A protein surface that mixes exposed hydrocarbon with charged groups poses a double problem: a binder has to shield the greasy parts from water without burying a charge that has no partner. The target here, a type II toxin-antitoxin RelE/ParE family toxin from Holophagaceae, presented such a surface, with leucine, methionine and alanine lying near lysine and arginine on helices and a strand.

Target sequence: MATLKILFTDRALREMREILGFIAQDNPGAASDLAEQIMKSLDNKARFPKSGRRIPEAPDHPARELILPPCRIFYSMNEKALHVLGLIRSEQQFLLSRLGH

Starting nanobody (VHH) sequence: QVKLEESGGGLVQAGGSLRLSCAASERSLSRYAMAWFRQAPGAEREFVAVIRGSDRSTYYADSVKGRFTISRDNAKVTVYLQMNNLKREDTAVYFCAVTKFDFFLYIDQTYDYWGQGTQVTVSS

All structures and effects on binding were computed, and none has been tested by experiment. Numbering runs sequentially along each chain rather than by an antibody scheme, and residues belong to the binder unless marked as the target's.

The starting design made contact mostly through its CDR3 loop. Phe101, Phe103, Phe104 and Tyr106 lay on the target's helices, while Ile107 and Gln109 met its strand. Asp112 formed a salt bridge with target Arg17, and framework Glu44 did so with target Lys5. Each variant was built from, and compared with, the best design so far, called the incumbent.

## Variant 1: position 106

Tyr106 to Leu was predicted to be harmless but no improvement, so the starting design remained the incumbent. The tyrosine had rested against target Met39, whereas the smaller leucine found no lasting partner. That contact apparently mattered little in the starting loop.

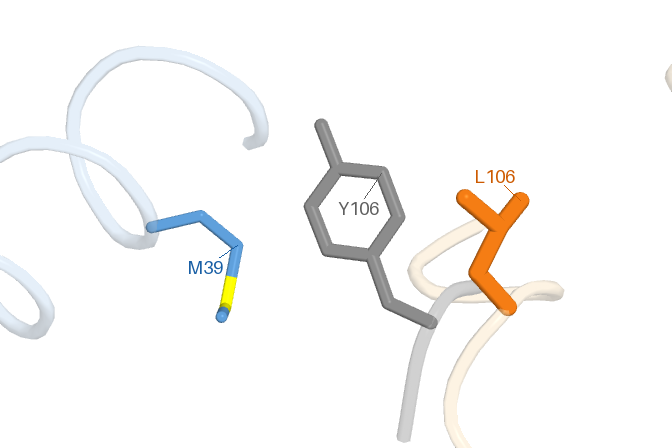
Tyr106 to Leu beside target Met39, with the old side chain gray, the new one orange and the target residue blue. Each close-up shows one of several predicted models, with close polar atoms joined by dashes; the discussion ignores those that don't recur across predictions.

## Variant 2: positions 101, 105 and 107

Phe101 to Met, Leu105 to Phe and Ile107 to Val together raised the predicted affinity, and this variant became the incumbent. Leu105 had made no steady contact, but Phe105 reached target Met16, Ala35 and Met39. Its neighbor Phe104 gave up target Met16, Leu20 and Ile38, and Tyr106 gained a hydrogen bond to the backbone of target Met39. Met101 kept target Arg17 but lost target Leu20, while Val107 stayed on target Phe8.

Flexible methionine side chains fit well around aromatic rings, so Phe105 was a plausible source of the gain, although its share could not be separated from the others.

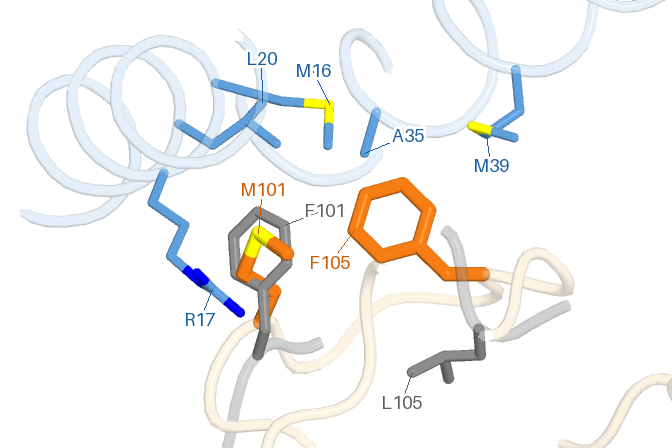
Phe101 to Met and Leu105 to Phe, with target Met16, Arg17, Leu20, Ala35 and Met39.

## Variant 3: positions 52, 105, 106 and 110

With Arg52 to Gly, Phe105 to Leu, Tyr106 to Trp and Thr110 to Ile, the nanobody was expected to be a much weaker binder. In the incumbent, Arg52 of CDR2 donated a hydrogen bond to target Ser32, Phe105 and Tyr106 shared target Met39, and Thr110 only grazed the helix bearing target Arg17. Glycine has no side chain to make that hydrogen bond, but the variant could not be placed reliably on the target, leaving the cause open.

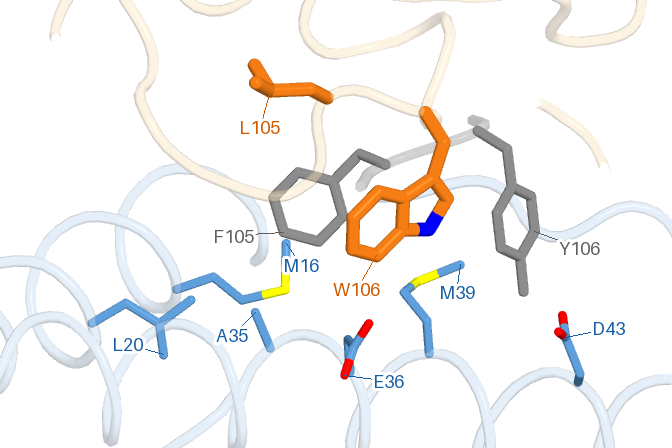
Tyr106 to Trp and Phe105 to Leu, with target Met16, Leu20, Ala35 and Met39.

## Variant 4: positions 105, 106, 110 and 112

Phe105 to Ile, Tyr106 to Asn, Thr110 to Glu and Asp112 to Glu lowered the predicted affinity sharply. No dependable complex emerged. The substitutions removed the rings over target Met39, put a charge near target Leu13 and Met16, and lengthened the acid paired with target Arg17. Any of these could have contributed.

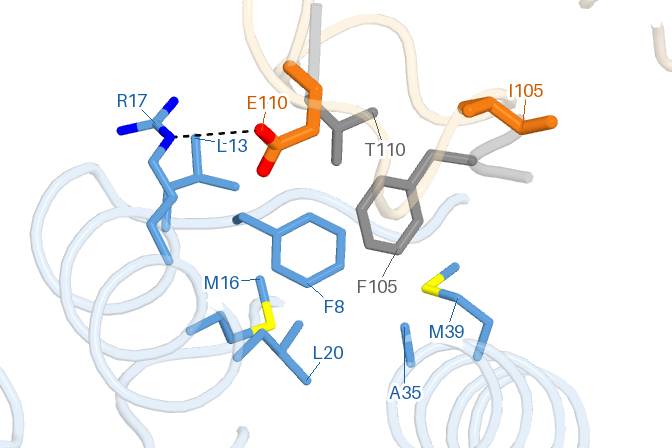
Thr110 to Glu and Phe105 to Ile, with target Leu13, Met16, Arg17 and Met39.

## Variant 5: tryptophan at 106

Tyr106 to Trp, on its own, was predicted to be very harmful. Tyrosine had both covered target Met39 and bonded to its backbone, whereas the tryptophan variant had no well-defined binding position. The bulkier indole, which also lacks the hydroxyl, may not have fitted there. This substitution alone could have been enough to account for variant 3.

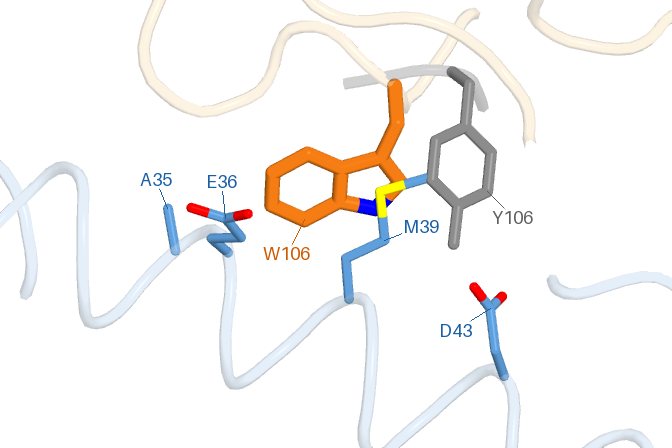
Tyr106 to Trp, with target Ala35, Glu36, Met39 and Asp43.

## Variant 6: methionine at 106

Tyr106 to Met also gave a much lower predicted affinity. Methionine still lay against target Met39, and Glu44 gained packing against target Lys5, but the backbone hydrogen bond from position 106 was gone. Losing that bond, or exchanging a rigid ring for a flexible chain, may have loosened this version of the loop.

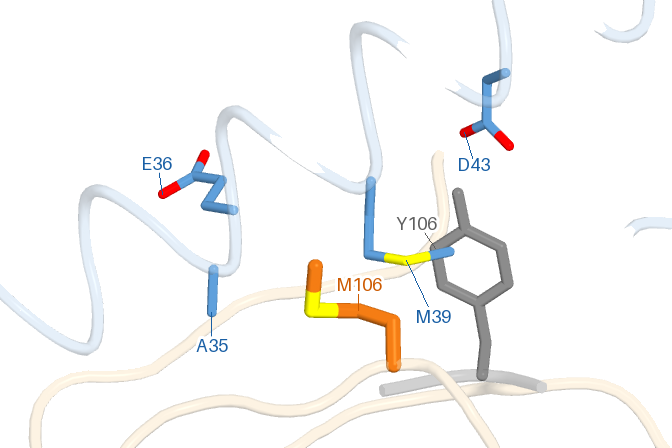
Tyr106 to Met, with target Ala35, Glu36, Met39 and Asp43.

## Variant 7: positions 52, 103, 105 and 106

The combination of Arg52 to Lys, Phe103 to Ile, Phe105 to Thr and Tyr106 to Ser was expected to bind far more weakly. Phe103 had sat among target Leu20, Ala31, Ser32 and Ala35, with the other rings covering the nearby methionines. The new contacts could not be assigned with confidence, but smaller and partly polar side chains probably covered this nonpolar face poorly.

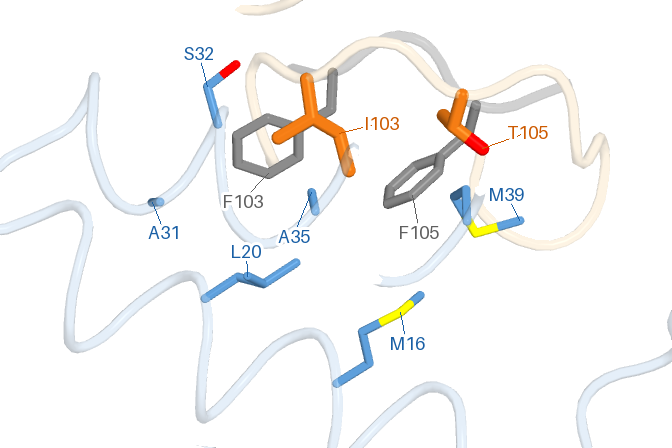
Phe103 to Ile and Phe105 to Thr, with target Met16, Leu20, Ala31, Ser32, Ala35 and Met39.

## Variant 8: positions 28, 56, 99 and 106

Ser28 to Thr, Arg56 to Gly, Thr99 to Asn and Tyr106 to Leu were jointly predicted to be helpful, and all four passed into the new incumbent. Positions 28, 56 and 99, in CDR1, CDR2 and CDR3 respectively, had no steady target contact before or after. Leu106 stayed against target Met39 without the hydrogen bond, so that bond was not indispensable, and its loss may not have been the whole explanation for variant 6.

Elsewhere, Tyr59 in CDR2 gained contact with target Lys40, and Phe105 left target Ala35. At target Lys5, Glu44 traded its salt bridge for packing, and the backbone of framework Arg45 gained a hydrogen bond. The gain may have reflected a small resettling of the interface, which could not be traced to one substitution.

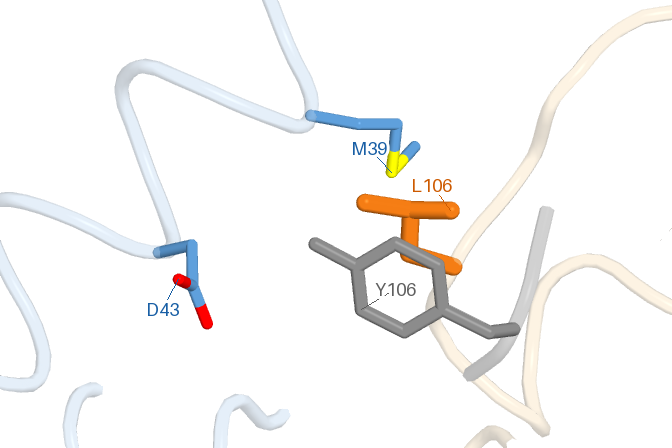
Tyr106 to Leu, with target Met39 and Asp43.

## Variant 9: positions 59, 103, 104 and 105

After Tyr59 to Arg, Phe103 to Tyr, Phe104 to Tyr and Phe105 to Leu, the predicted affinity was far lower. The modeled complex was too uncertain to show why. Arginine at 59 might have been repelled by target Lys40, the added hydroxyls might have lacked partners, and leucine offered less surface than Phe105 to target Met16, Leu20 and Met39.

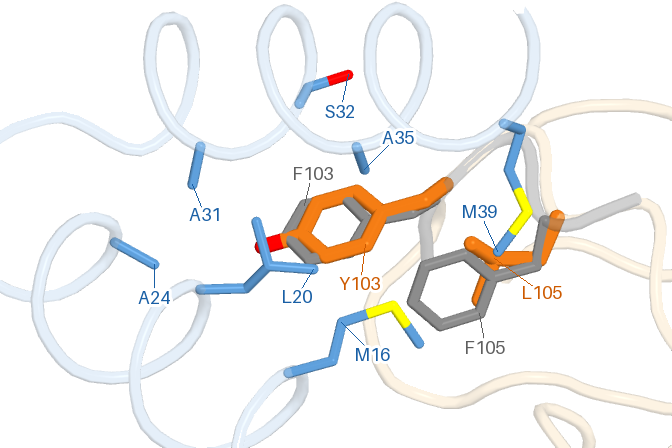
Phe103 to Tyr and Phe105 to Leu, with target Met16, Leu20, Ala31, Ala35 and Met39.

## Variant 10: positions 103, 106, 108 and 109

Phe103 to Ile, Leu106 to Phe, Asp108 to Gly and Gln109 to Glu were predicted to be strongly harmful, and left no trustworthy complex. Besides altering the helix contacts, they changed the residues facing the strand. Asp108 had paired with target Lys5, and Gln109 had lain along target Leu7, Phe8 and Leu13 while bonding to the backbone of that phenylalanine. Glycine cannot form a salt bridge, and glutamate lacks glutamine's hydrogen-bond donor, so either may have added to the loss.

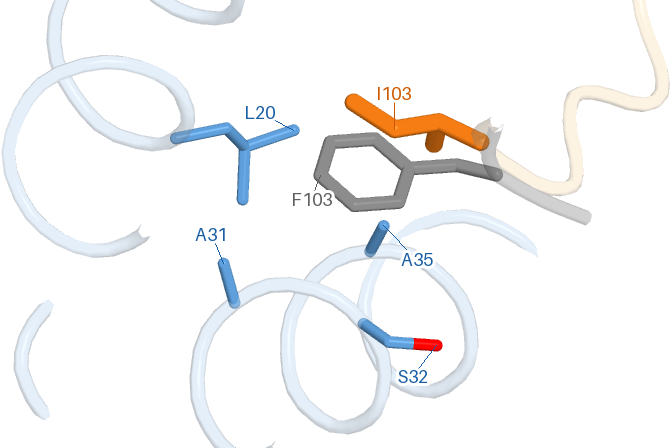
Phe103 to Ile, laid onto the incumbent's pose, with target Leu20, Ala31, Ser32 and Ala35.

## Variant 11: tyrosine at 103

Phe103 to Tyr alone was expected to make a much weaker binder. The new ring touched the same target residues as the old, Leu20, Ala31, Ser32 and Ala35, so the contacts did not explain the drop. The only chemical difference was a hydroxyl. In a snug, mostly nonpolar site, that group may have been crowded or stripped of water without compensation, and it could have sufficed to spoil variant 9.

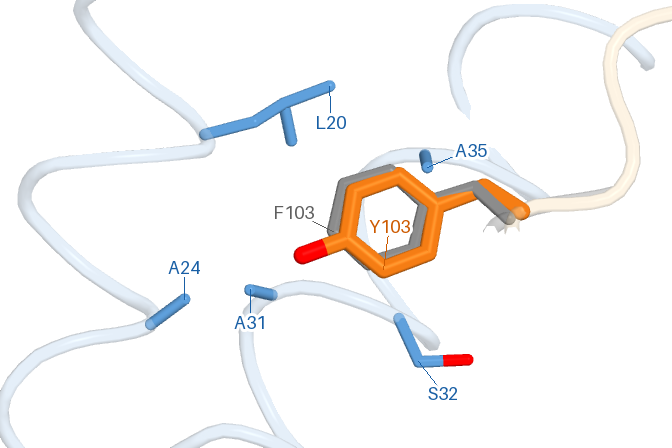
Phe103 to Tyr, with target Leu20, Ala24, Ala31, Ser32 and Ala35.

## Variant 12: positions 52, 103, 106 and 108

Arg52 to Thr, Phe103 to Tyr, Leu106 to Glu and Asp108 to Glu greatly lowered the predicted affinity. Tyr103 kept its neighbors, but positions 52, 106 and 108 let go of target Ser32, Met39 and Lys5, respectively. The nanobody shifted: Arg45 and Tyr59 lost their contacts, and Met101 left target Leu20, which it had regained in the incumbent. Phe104 returned to target Met16 and Leu20, and Glu44 recovered its salt bridge, evidently without making up the difference. Glutamate seemed a poor match for a methionine surface, though Tyr103 was already a liability.

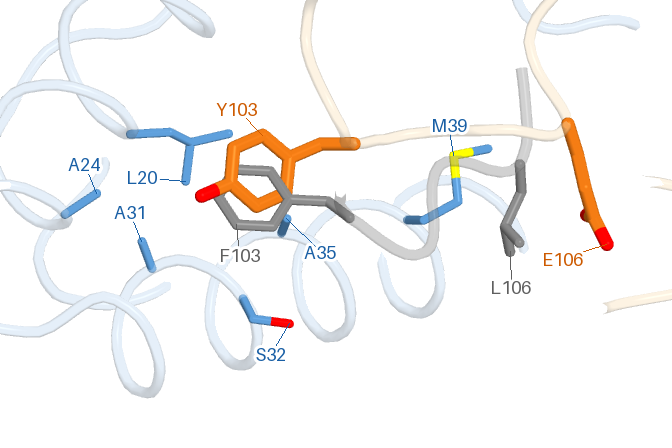
Phe103 to Tyr and Leu106 to Glu, with target Leu20, Ala31, Ser32, Ala35 and Met39.

## Variant 13: positions 106, 108 and 109

Leu106 to Val, Asp108 to Leu and Gln109 to Val were together predicted to be very harmful. No convincing binding arrangement was found. Nonpolar side chains could reproduce neither the salt bridge to target Lys5 nor the side-chain hydrogen bond to the backbone of target Phe8, suggesting that the strand needed polar partners. The shorter Val106 may also have struggled to reach target Met39.

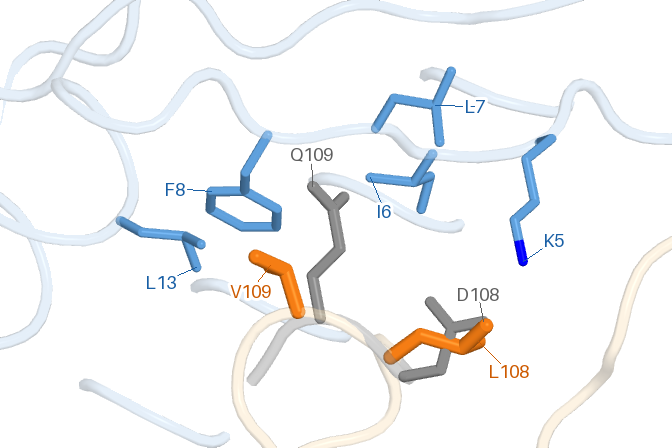
Gln109 to Val and Asp108 to Leu, laid onto the incumbent's pose, with target Lys5, Ile6, Leu7, Phe8 and Leu13.

## Variant 14: positions 103, 111 and 112

With Phe103 to Tyr, Tyr111 to Phe and Asp112 to Glu, the predicted affinity fell steeply and the placement became uncertain. Tyr111 had only brushed target Arg17, while Asp112 had paired with its charge. Because Tyr103 was damaging by itself, little could be learned about the other two substitutions.

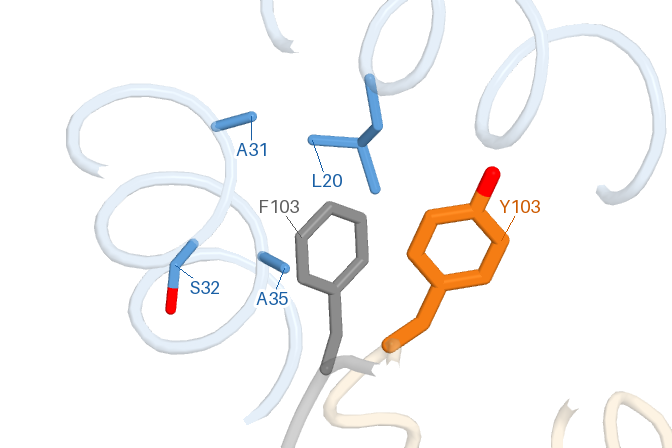
Phe103 to Tyr, superimposed on the incumbent's pose, with target Leu20, Ala31, Ser32 and Ala35.

## Variant 15: positions 59, 103 and 111

Tyr59 to Ser, Phe103 to Tyr and Tyr111 to Arg yielded what was expected to be a far weaker binder, again without a reliable complex. Serine removed the ring that had met target Lys40, and arginine brought a like charge toward target Arg17. Both were plausible costs, but Tyr103 masked their effects.

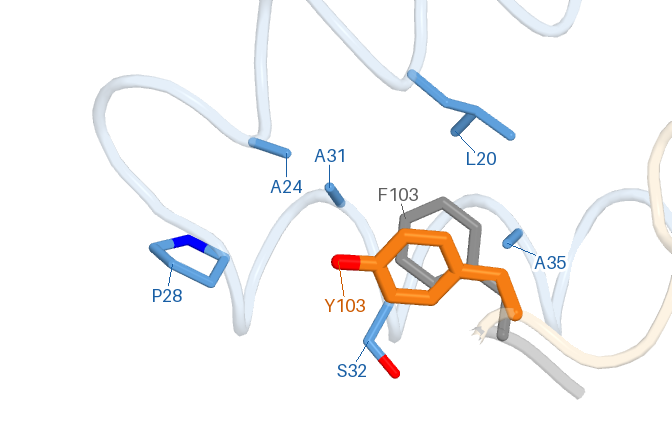
Phe103 to Tyr, laid onto the incumbent's pose, with target Leu20, Ala24, Pro28, Ala31, Ser32 and Ala35.

## Variant 16: positions 105, 107 and 110

Phe105 to Asp, Val107 to Tyr and Thr110 to Phe gave a much lower predicted affinity, and the new contacts were unresolved. Aspartate put a charge where a ring had covered target Met16, Leu20 and Met39, which is usually costly. Tyrosine may also have been too large for the place Val107 held against target Ile6 and Phe8.

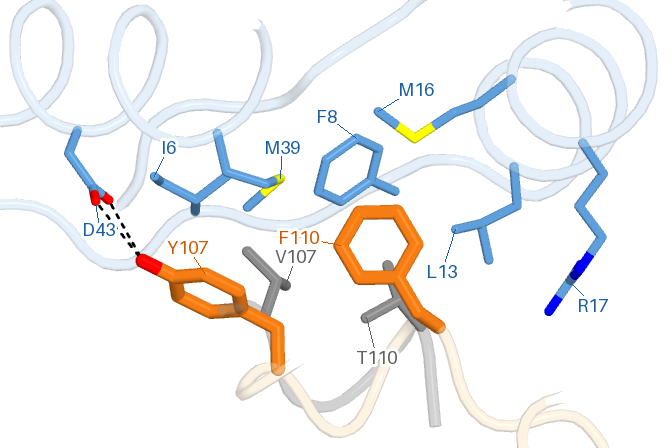
Thr110 to Phe and Val107 to Tyr, with target Ile6, Phe8, Leu13, Met16, Arg17 and Met39.

## Variant 17: phenylalanine at 110

Thr110 to Phe by itself left the predicted affinity about the same, and the incumbent was kept. Thr110 had bonded through its backbone to target Arg17. The ring instead spread over target Phe8, Leu13, Met16, Arg17 and Met39, while Phe105 lost target Met16, so gains and losses may have canceled. This tolerance pointed to positions 105 and 107 as the likelier trouble in variant 16.

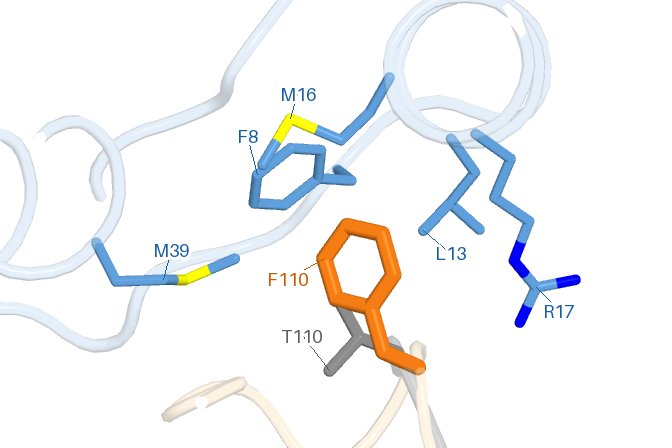
Thr110 to Phe, with target Phe8, Leu13, Met16, Arg17 and Met39.

## Variant 18: positions 101, 108 and 111

Met101 to Tyr, Asp108 to Trp and Tyr111 to Leu were predicted to be severely harmful. With no credible complex, the reason stayed uncertain. Met101 had lain against target Arg17 and Leu20, where the starting design had accommodated a ring. The more drastic chemical change was at 108, where a bulky indole replaced the acid paired with target Lys5.

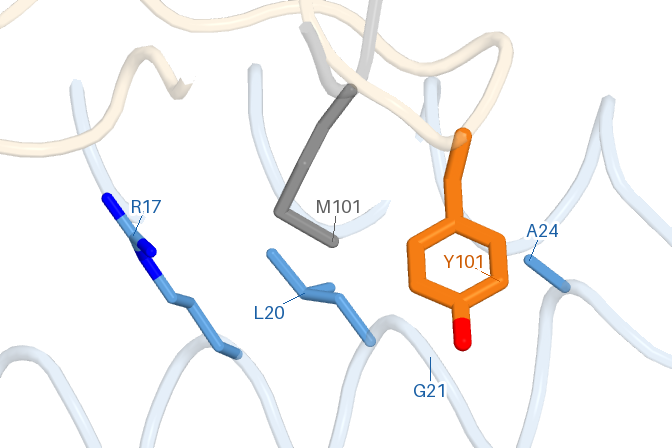
Met101 to Tyr, with target Arg17, Leu20, Gly21 and Ala24.

## Variant 19: leucine at 104

Phe104 to Leu was expected to make a stronger binder and was carried forward. Both side chains only skimmed target Glu36 and Met39, and Thr110 lost its backbone hydrogen bond to target Arg17, so the contacts did not account for the gain. Perhaps, with Phe105 covering the helices, a smaller neighbor let the loop settle more easily.

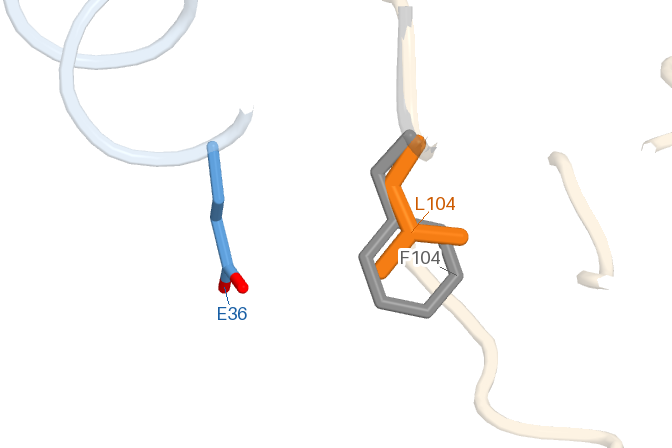
Phe104 to Leu, with target Glu36.

## What the target asked of a binder

Variant 19 was the best design overall, with a predicted affinity far higher than that of the start. It carried Ser28 to Thr, Arg56 to Gly, Thr99 to Asn, Phe101 to Met, Phe104 to Leu, Leu105 to Phe, Tyr106 to Leu and Ile107 to Val.

Final sequence: QVKLEESGGGLVQAGGSLRLSCAASERTLSRYAMAWFRQAPGAEREFVAVIRGSDGSTYYADSVKGRFTISRDNAKVTVYLQMNNLKREDTAVYFCAVNKMDFLFLVDQTYDYWGQGTQVTVSS

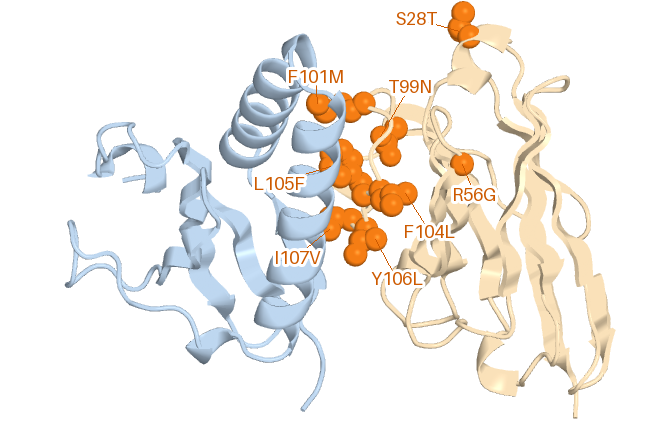
The whole final complex, with the target pale blue, the binder pale orange and the side chains that differ from the start as orange spheres.

The predictions favored a nonpolar CDR3 surface over the helices: Phe103 between target Leu20 and Ala35, Phe105 across target Met16 and Met39, and Met101 and Leu106 alongside. At the strand they favored a compact Val107 and an amide at 109 that could bond to the target backbone. Around this core, Asp108 and Asp112 paired with target Lys5 and Arg17, supported by Glu44, Arg45, Arg52 and Tyr59. Many of these preferences were inferred from contacts and grouped substitutions.

Single substitutions gave the firmest guidance. The predictions preferred leucine to phenylalanine at 104, accepted threonine or phenylalanine at 110, and strongly disfavored tyrosine at 103 and tryptophan or methionine at 106. More tentatively, they argued against shrinking Phe105, placing charges on the methionine patch, or removing the polar groups at 108 and 109.